A phenylalanine on a glutamate-rich helix marks this site on a DUF3786 domain-containing protein from Lachnospiraceae. The binder is a nanobody, numbered sequentially along its chain rather than by an antibody scheme. All structures and outcomes here come from comparing computer predictions, and none has been measured.

Target sequence: MEKQGQSVGRKKFFQNIGDYFNGKTEELSFACEALHGKRLEKGDVAYKLNLFSFLSIILRFWEADEDFPPTMQILVDKNVVDYMHYETLMFAITHMFDRIKKICADVIN

Starting nanobody: QVQLVESGGGLVQPGRSLRLSCAASGYTSNFKYMAWYRQAPGKQRELVASILKNGQTVYADSVKGRFTISRDNGKNTVYLQMNSLKPEDTAVYYCNVEAGEYWGQGTQVTVSS

A model of the two together, with the target as the first chain:
């Protein structure tokens, strides 16, 4: 993943997603694995996920601590706009999180 | 402190079965997530299977239909039943809890004629 990654999306959207997964790192990890994600380092949860056969993204999540709120980050290859409209990308990411939330809801205590 | 002790590895012929166990001790919380990973020489550690407290499972494609992960919540223990073993399954198998926070020392599984 040494191609330059870049963050996408609106700050508020990812804040809401981060709040949802705070305290749910085990469930988030399981859901990413159910989507055939590959575990990465850096983050409380970090996975490489395929949105499409031709497009992978990096998901990194950090739980809240004393100083910072929970943080959800999605990194994509910076050349993604060469073949995909931003709106299509954000729809795919939103759909991915809907799938992840569904899996997590099925296993939440 | 959490200690994970794997057992059940060994040398077996192709087509045979092994059952791995991993018992957690020093337990201070109920683990929601337990998993088995493996690492063959020269390769990255990869997920084999994971299981949640409610019994839901995920398997790597390479082991689906052959391996079964299970857990005993009363004993805080996770198992891996490995059937129809192939030489490609040769690796060190690691127990993992809390989604990467705690790892066992590993148990060697060797599948060879």
């Amino acid at each position: 993943m040494e191609k330059q990654g870049q963050s996408v999306g609106r700050k508020k959207f990812f804040q809401n997603i981060g709040d949802y997964f705070n305290g749910k790192t085990e469930e988030l990890s399981f859901a990413c694995e159910a989507l055939h994600g590959k575990r990465l380092e850096k983050g409380d949860v970090a996975y490489k996920l395929n949105l499409f056969s031709f497009l992978s993204i990096i998901l990194r999540f950090w739980e809240a601590d004393e100083d910072f709120p929970p943080t959800m980050q999605i990194l994509v290859d910076k050349n993604v706009v060469d073949y995909m409209h931003y709106e299509t990308l954000m729809f795919a990411i939103t759909h991915m999180f809907d799938r992840i939330k569904k899996i997590c809801a099925d296993v939440i205590n | 402190q959490v200690q994970l002790v794997e057992s059940g590895g060994g040398l077996v012929q192709p087509g045979r079965s092994l059952r791995l166990s991993c018992a957690a001790s020093g337990y201070t919380s109920n683990f929601k997530y337990m998993a088995w990973y493996r690492q063959a020489p020269g390769k990255q550690r990869e997920l084999v299977a994971s299981i949640l407290k409610n019994g839901q499972t995920v398997y790597a494609d390479s082991v689906k239909g052959r391996f079964t992960i299970s857990r005993d919540n009363g004993k805080n223990t996770v198992y891996l039943q490995m059937n129809s073993l192939k030489p490609e399954d040769t690796a060190v198998y690691y127990c993992n809890v809390e989604a990467g926070e705690y790892w066992g020392q590993g148990t060697q599984v060797t599948v060879s004629s």

The target's phenylalanine is F30, and its helix also carries E26, E27 and E33. In the starting model, the nanobody's CDR1 meets these acids through K32 and Y33, while CDR2 covers F30 and reaches the target's D106 and V107. Framework residues Y37 and L47 lie against the target's E33, and CDR3 extends to its loop residue R39. Mutations always refer to the nanobody, and each variant is built on the running best and compared with it.

S50G, in CDR2, is predicted to be severely damaging. The serine hydrogen-bonds to the target's E33, and with glycine the model cannot place the nanobody reliably. Losing the hydroxyl may leave that carboxylate short of a partner, and glycine may also loosen the strand.

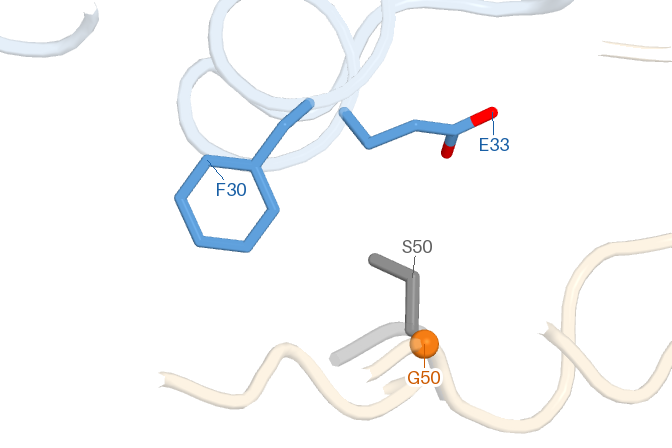
S50G beside target F30 and E33, with the old side chain in gray, the new one in orange and the target's residues in blue. The close-ups each come from a single predicted structure, whose polar contacts are dashed; a bond that most other predictions lack is treated as absent in the text.

N54D, also in CDR2, is predicted to be tolerated, with essentially no change. The asparagine donates a hydrogen bond to the backbone of target D106, whereas aspartate has no side-chain donor and only grazes D106 and V107. That particular bond therefore seems dispensable. The starting design remains the running best.

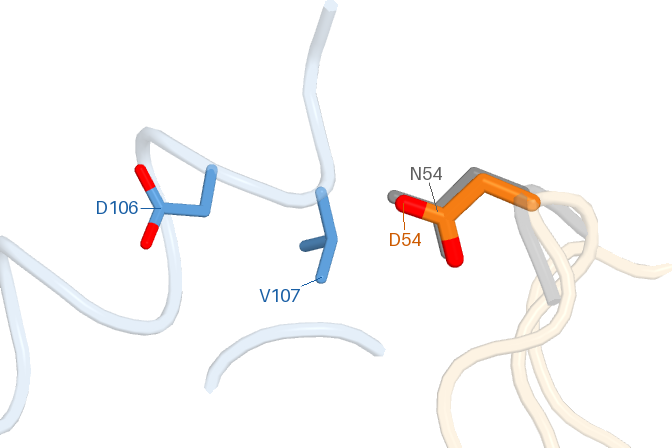
N54D with target D106 and V107.

With Y33A+Q56P+V58H, computed binding goes down sharply. The nanobody's Y33 lies against target E26, F30 and E33 and hydrogen-bonds to the last of these, while Q56 and V58 also cover F30. All of these neighbors of the ring change at once and no dependable pose results, so the loss cannot be assigned to any one mutation.

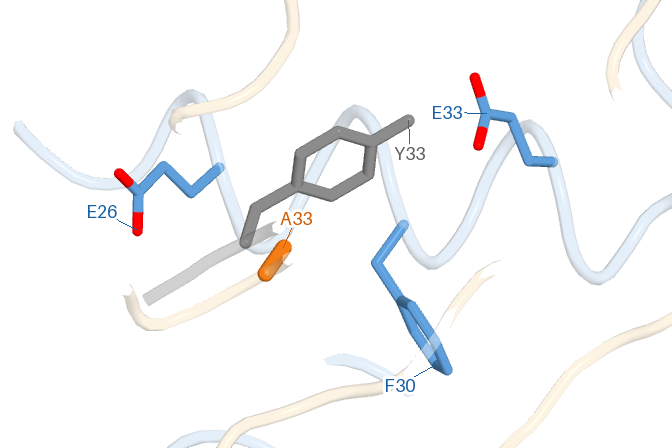
Y33A with target E26, F30 and E33.

A99D, in CDR3, is predicted to be highly damaging. The alanine rests against target E26 and makes a backbone hydrogen bond to R39. The variant has no convincing placement, plausibly because aspartate brings both extra bulk and a negative charge up to a glutamate.

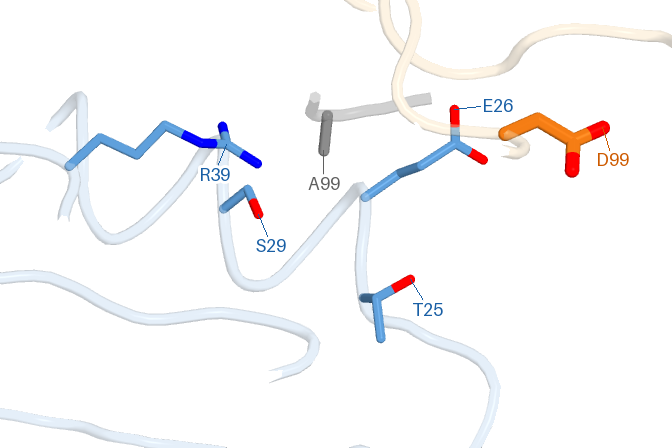
A99D overlaid on the earlier design's pose, with target T25, E26, S29 and R39.

Computed binding goes down steeply for K32N+L52I+V58W. Asparagine cannot keep the salt bridge from K32 to target E27, isoleucine reshapes the contact with F30 and V107, and tryptophan is far larger than the valine beside F30, E33 and A34. Lost charge and crowding are both possible causes, but the model offers no trustworthy complex to distinguish them.

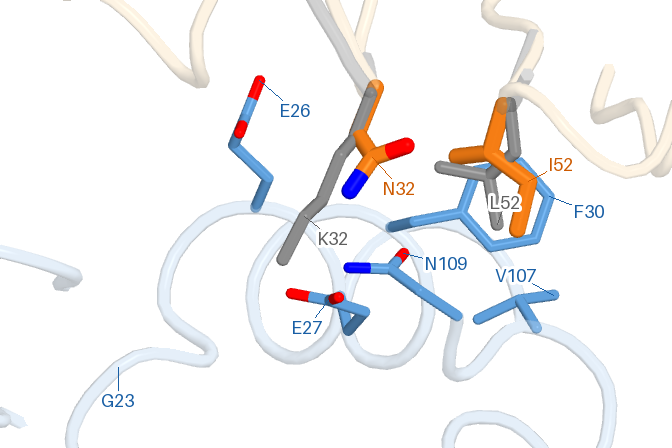
K32N and L52I overlaid on the earlier design's pose, with target residues including E26, E27, F30 and V107.

Y33R, in CDR1, is predicted to be advantageous and becomes the running best. Arginine keeps the backbone hydrogen bond to target E26 and the packing on E26 and F30, adds contact with S29, and replaces the tyrosine's hydrogen bond to E33 with a salt bridge. Its long stem can probably lie along the helix while its charged tip meets the acid. Nearby, the nanobody's Y37 now touches R39, S50 touches F30, and A99 shifts from E26 to T25.

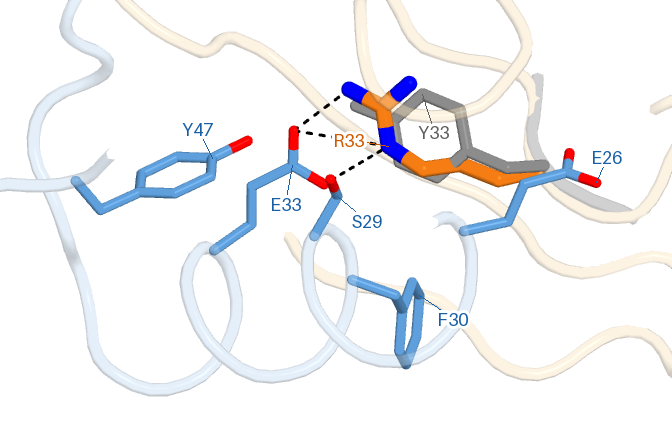
Y33R with target E26, S29, F30, E33 and Y47.

For R33Y+Q56D+V58T, computed binding goes down a long way. The reversion gives up the salt bridge to target E33, while aspartate and threonine put more polar groups against F30, and the docking becomes uncertain. Tyrosine supports a pose in the starting design, so the CDR2 mutations probably contribute, although neither is tested alone.

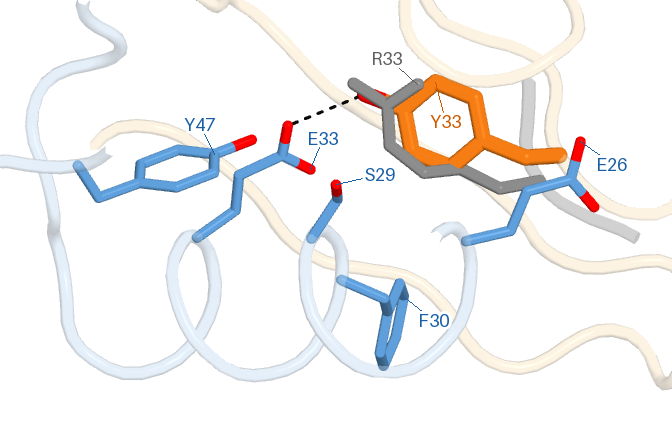
R33Y with target E26, S29, F30, E33 and Y47.

N30T+Q56N+E98P is predicted to be very damaging. In the running best, the nanobody's N30 only brushes target E26, Q56 rests on F30, and E98 lies against E26. A shorter residue at 56 might fall short of the ring, and proline might distort CDR3, but without a credible pose both ideas remain guesses.

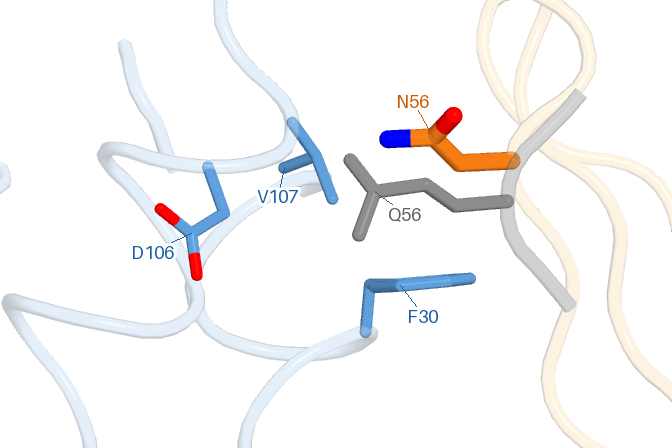
Q56N with target F30, D106 and V107.

With K32R, computed binding goes down, though not drastically. Arginine keeps the lysine's contacts with target E26 and E27 and extends the salt bridging to E26. Elsewhere, the nanobody's Y37 gains a hydrogen bond to target Y47, while A99 loses a backbone hydrogen bond to S29. These contacts do not readily explain the decline, and they show that an added salt bridge need not improve a design.

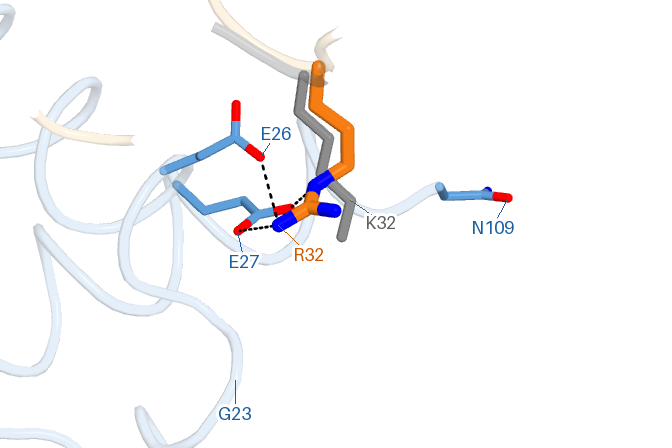
K32R with target G23, E26, E27 and N109.

T57I+V58I+E98D is predicted to be strongly damaging. The CDR2 contacts hardly change: position 57 still just skims target F30, and I58 covers F30, E33 and A34 as valine does. In CDR3, however, D98 puts its negative charge close to target E26, and A99 loses its backbone bond to S29. Repulsion is a reasonable suspect, but the larger CDR2 side chains cannot be ruled out.

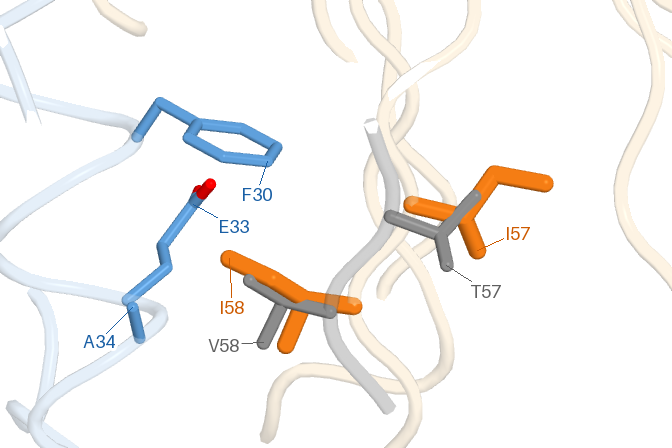
V58I and T57I with target F30, E33 and A34.

Computed binding goes down heavily with S50Y+N54M+Q56H, and the model finds no settled arrangement. S50 sits against target F30 while bonding to E33, a spot that may be too tight for tyrosine. The other mutations alter the light contact of N54 with D106 and V107 and the packing of Q56 on F30, so the blame may be shared.

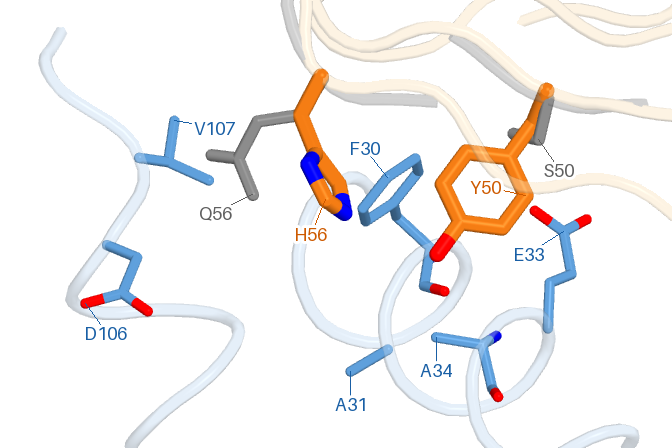
S50Y and Q56H overlaid on the earlier design's pose, with target residues including F30, E33, A34 and V107.

A99Y is predicted to be severely damaging. Here the alanine nestles against target T25 and bonds through its backbone to S29, and the tyrosine variant cannot be docked with any assurance. Since aspartate fares just as badly, the simplest inference is that this position has little room beyond a methyl group.

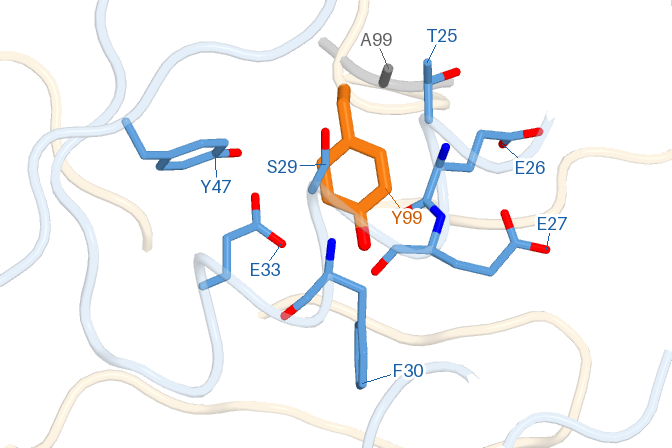
A99Y overlaid on the earlier design's pose, with target residues including T25, E26, S29 and F30.

With L52F, in CDR2, computed binding goes up, and this variant takes over as the running best. Leucine contacts target F30 and V107, and phenylalanine keeps both while also reaching E26 and E27. The nanobody's N54 and Q56 settle against V107, and its Y37 bonds to target Y47, although A99 loses its bond to S29. Fuller coverage of the hydrophobic patch is the likely benefit.

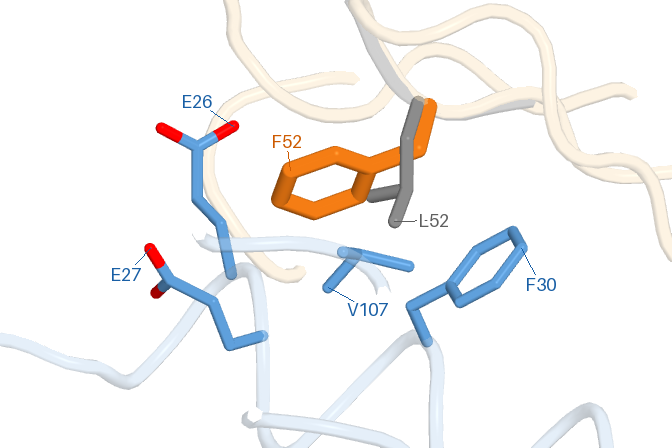
L52F with target E26, E27, F30 and V107.

N54S is predicted to be highly damaging. The asparagine lies against target V107, whereas the serine hydrogen-bonds to E26 on a different helix, and the nanobody's W103 loses contact with R39. This suggests that the whole nanobody has shifted. Aspartate, tolerated earlier, is about the size of asparagine, so shape may matter here, but the contacts do not show why the pose moves.

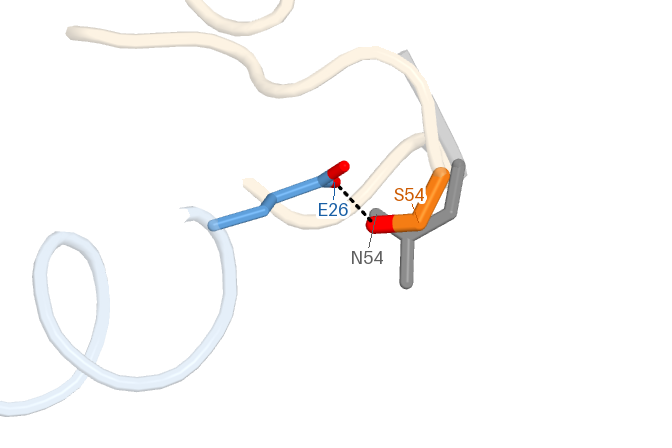
N54S with target E26, the old binder overlaid on the new pose.

Computed binding goes down sharply with R33L. Leucine keeps the backbone bond to target E26 and still lies on S29 and F30, but it cannot form the salt bridge to E33. The contacts of the nanobody's S50 with F30 and A99 with T25 also disappear, and its Y37 switches its hydrogen bond from target Y47 to R39. Packing alone seems insufficient at position 33, where both tyrosine and arginine offer the glutamate a polar partner.

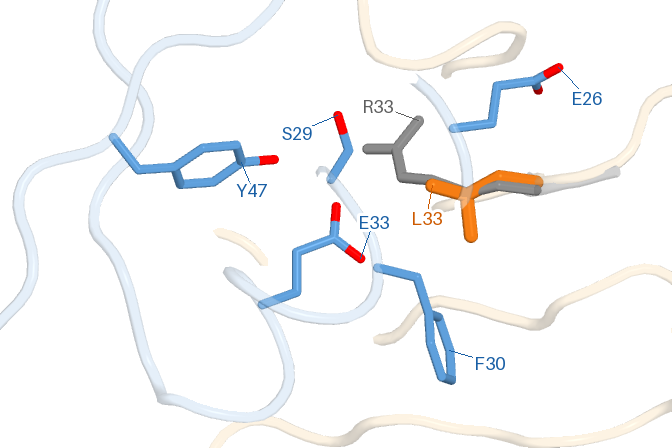
R33L with target E26, S29, F30, E33 and Y47.

K32R+F52I+E98G is predicted to be advantageous and becomes the running best. R32 forms salt bridges with target E26 and E27 and hydrogen-bonds to the backbone of G23. I52 keeps E27, F30 and V107 but no longer reaches E26, and G98 removes a negative charge that sat near E26. A99 regains its backbone bond to S29, while the nanobody's Y37 and W103 lose contacts with target Y47 and R39, respectively. Because K32R alone lowers computed binding in an earlier background, relief of repulsion at 98 is an appealing explanation, but no variant isolates it.

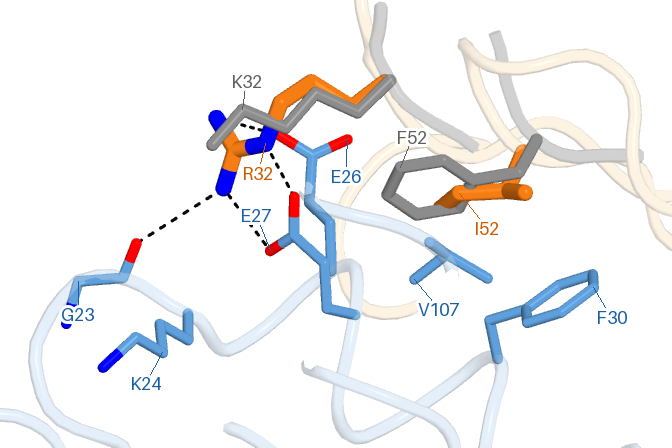
K32R and F52I with target G23, K24, E26, E27, F30 and V107.

This design is the best overall. It differs from the start by K32R+Y33R+L52I+E98G, its computed binding is far better, and its interface is modelled with confidence.

Final nanobody: QVQLVESGGGLVQPGRSLRLSCAASGYTSNFRRMAWYRQAPGKQRELVASIIKNGQTVYADSVKGRFTISRDNGKNTVYLQMNSLKPEDTAVYYCNVGAGEYWGQGTQVTVSS

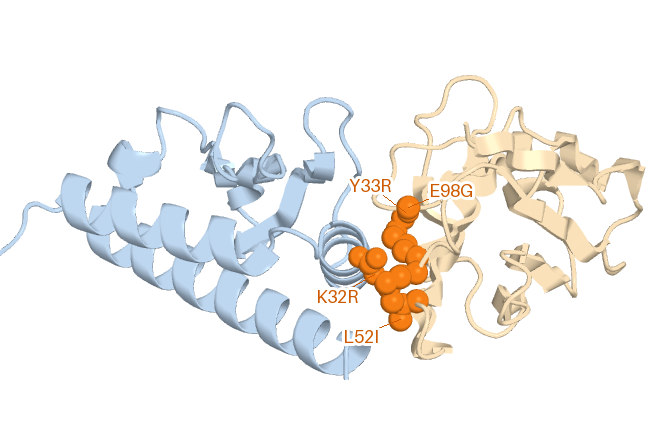
The whole final complex, with the target in pale blue, the nanobody in pale orange and the side chains that differ from the start as orange spheres.

The predictions favor a binder that meets the target's glutamates with positive or hydrogen-bonding groups and covers F30 and V107 with hydrophobic ones. The clearest preference is for arginine at nanobody position 33, pairing with target E33 alongside the hydroxyls of S50 and Y37. Position 32 presents a basic side chain to E26 and E27, though arginine beats lysine only in company with other mutations. Position 52 suits a hydrophobic residue, with phenylalanine helping on its own and isoleucine serving in the best combination. Q56 and V58 complete the cover over F30 and are worth keeping, although they are never varied alone.

In CDR3, the predictions favor a small residue at 99, whose backbone can approach target S29 and R39, and tentatively no acid at 98 beside E26. They argue against aspartate or tyrosine at 99, glycine at 50, serine at 54, and a purely hydrophobic residue such as leucine at 33 that leaves the target's E33 without its partner.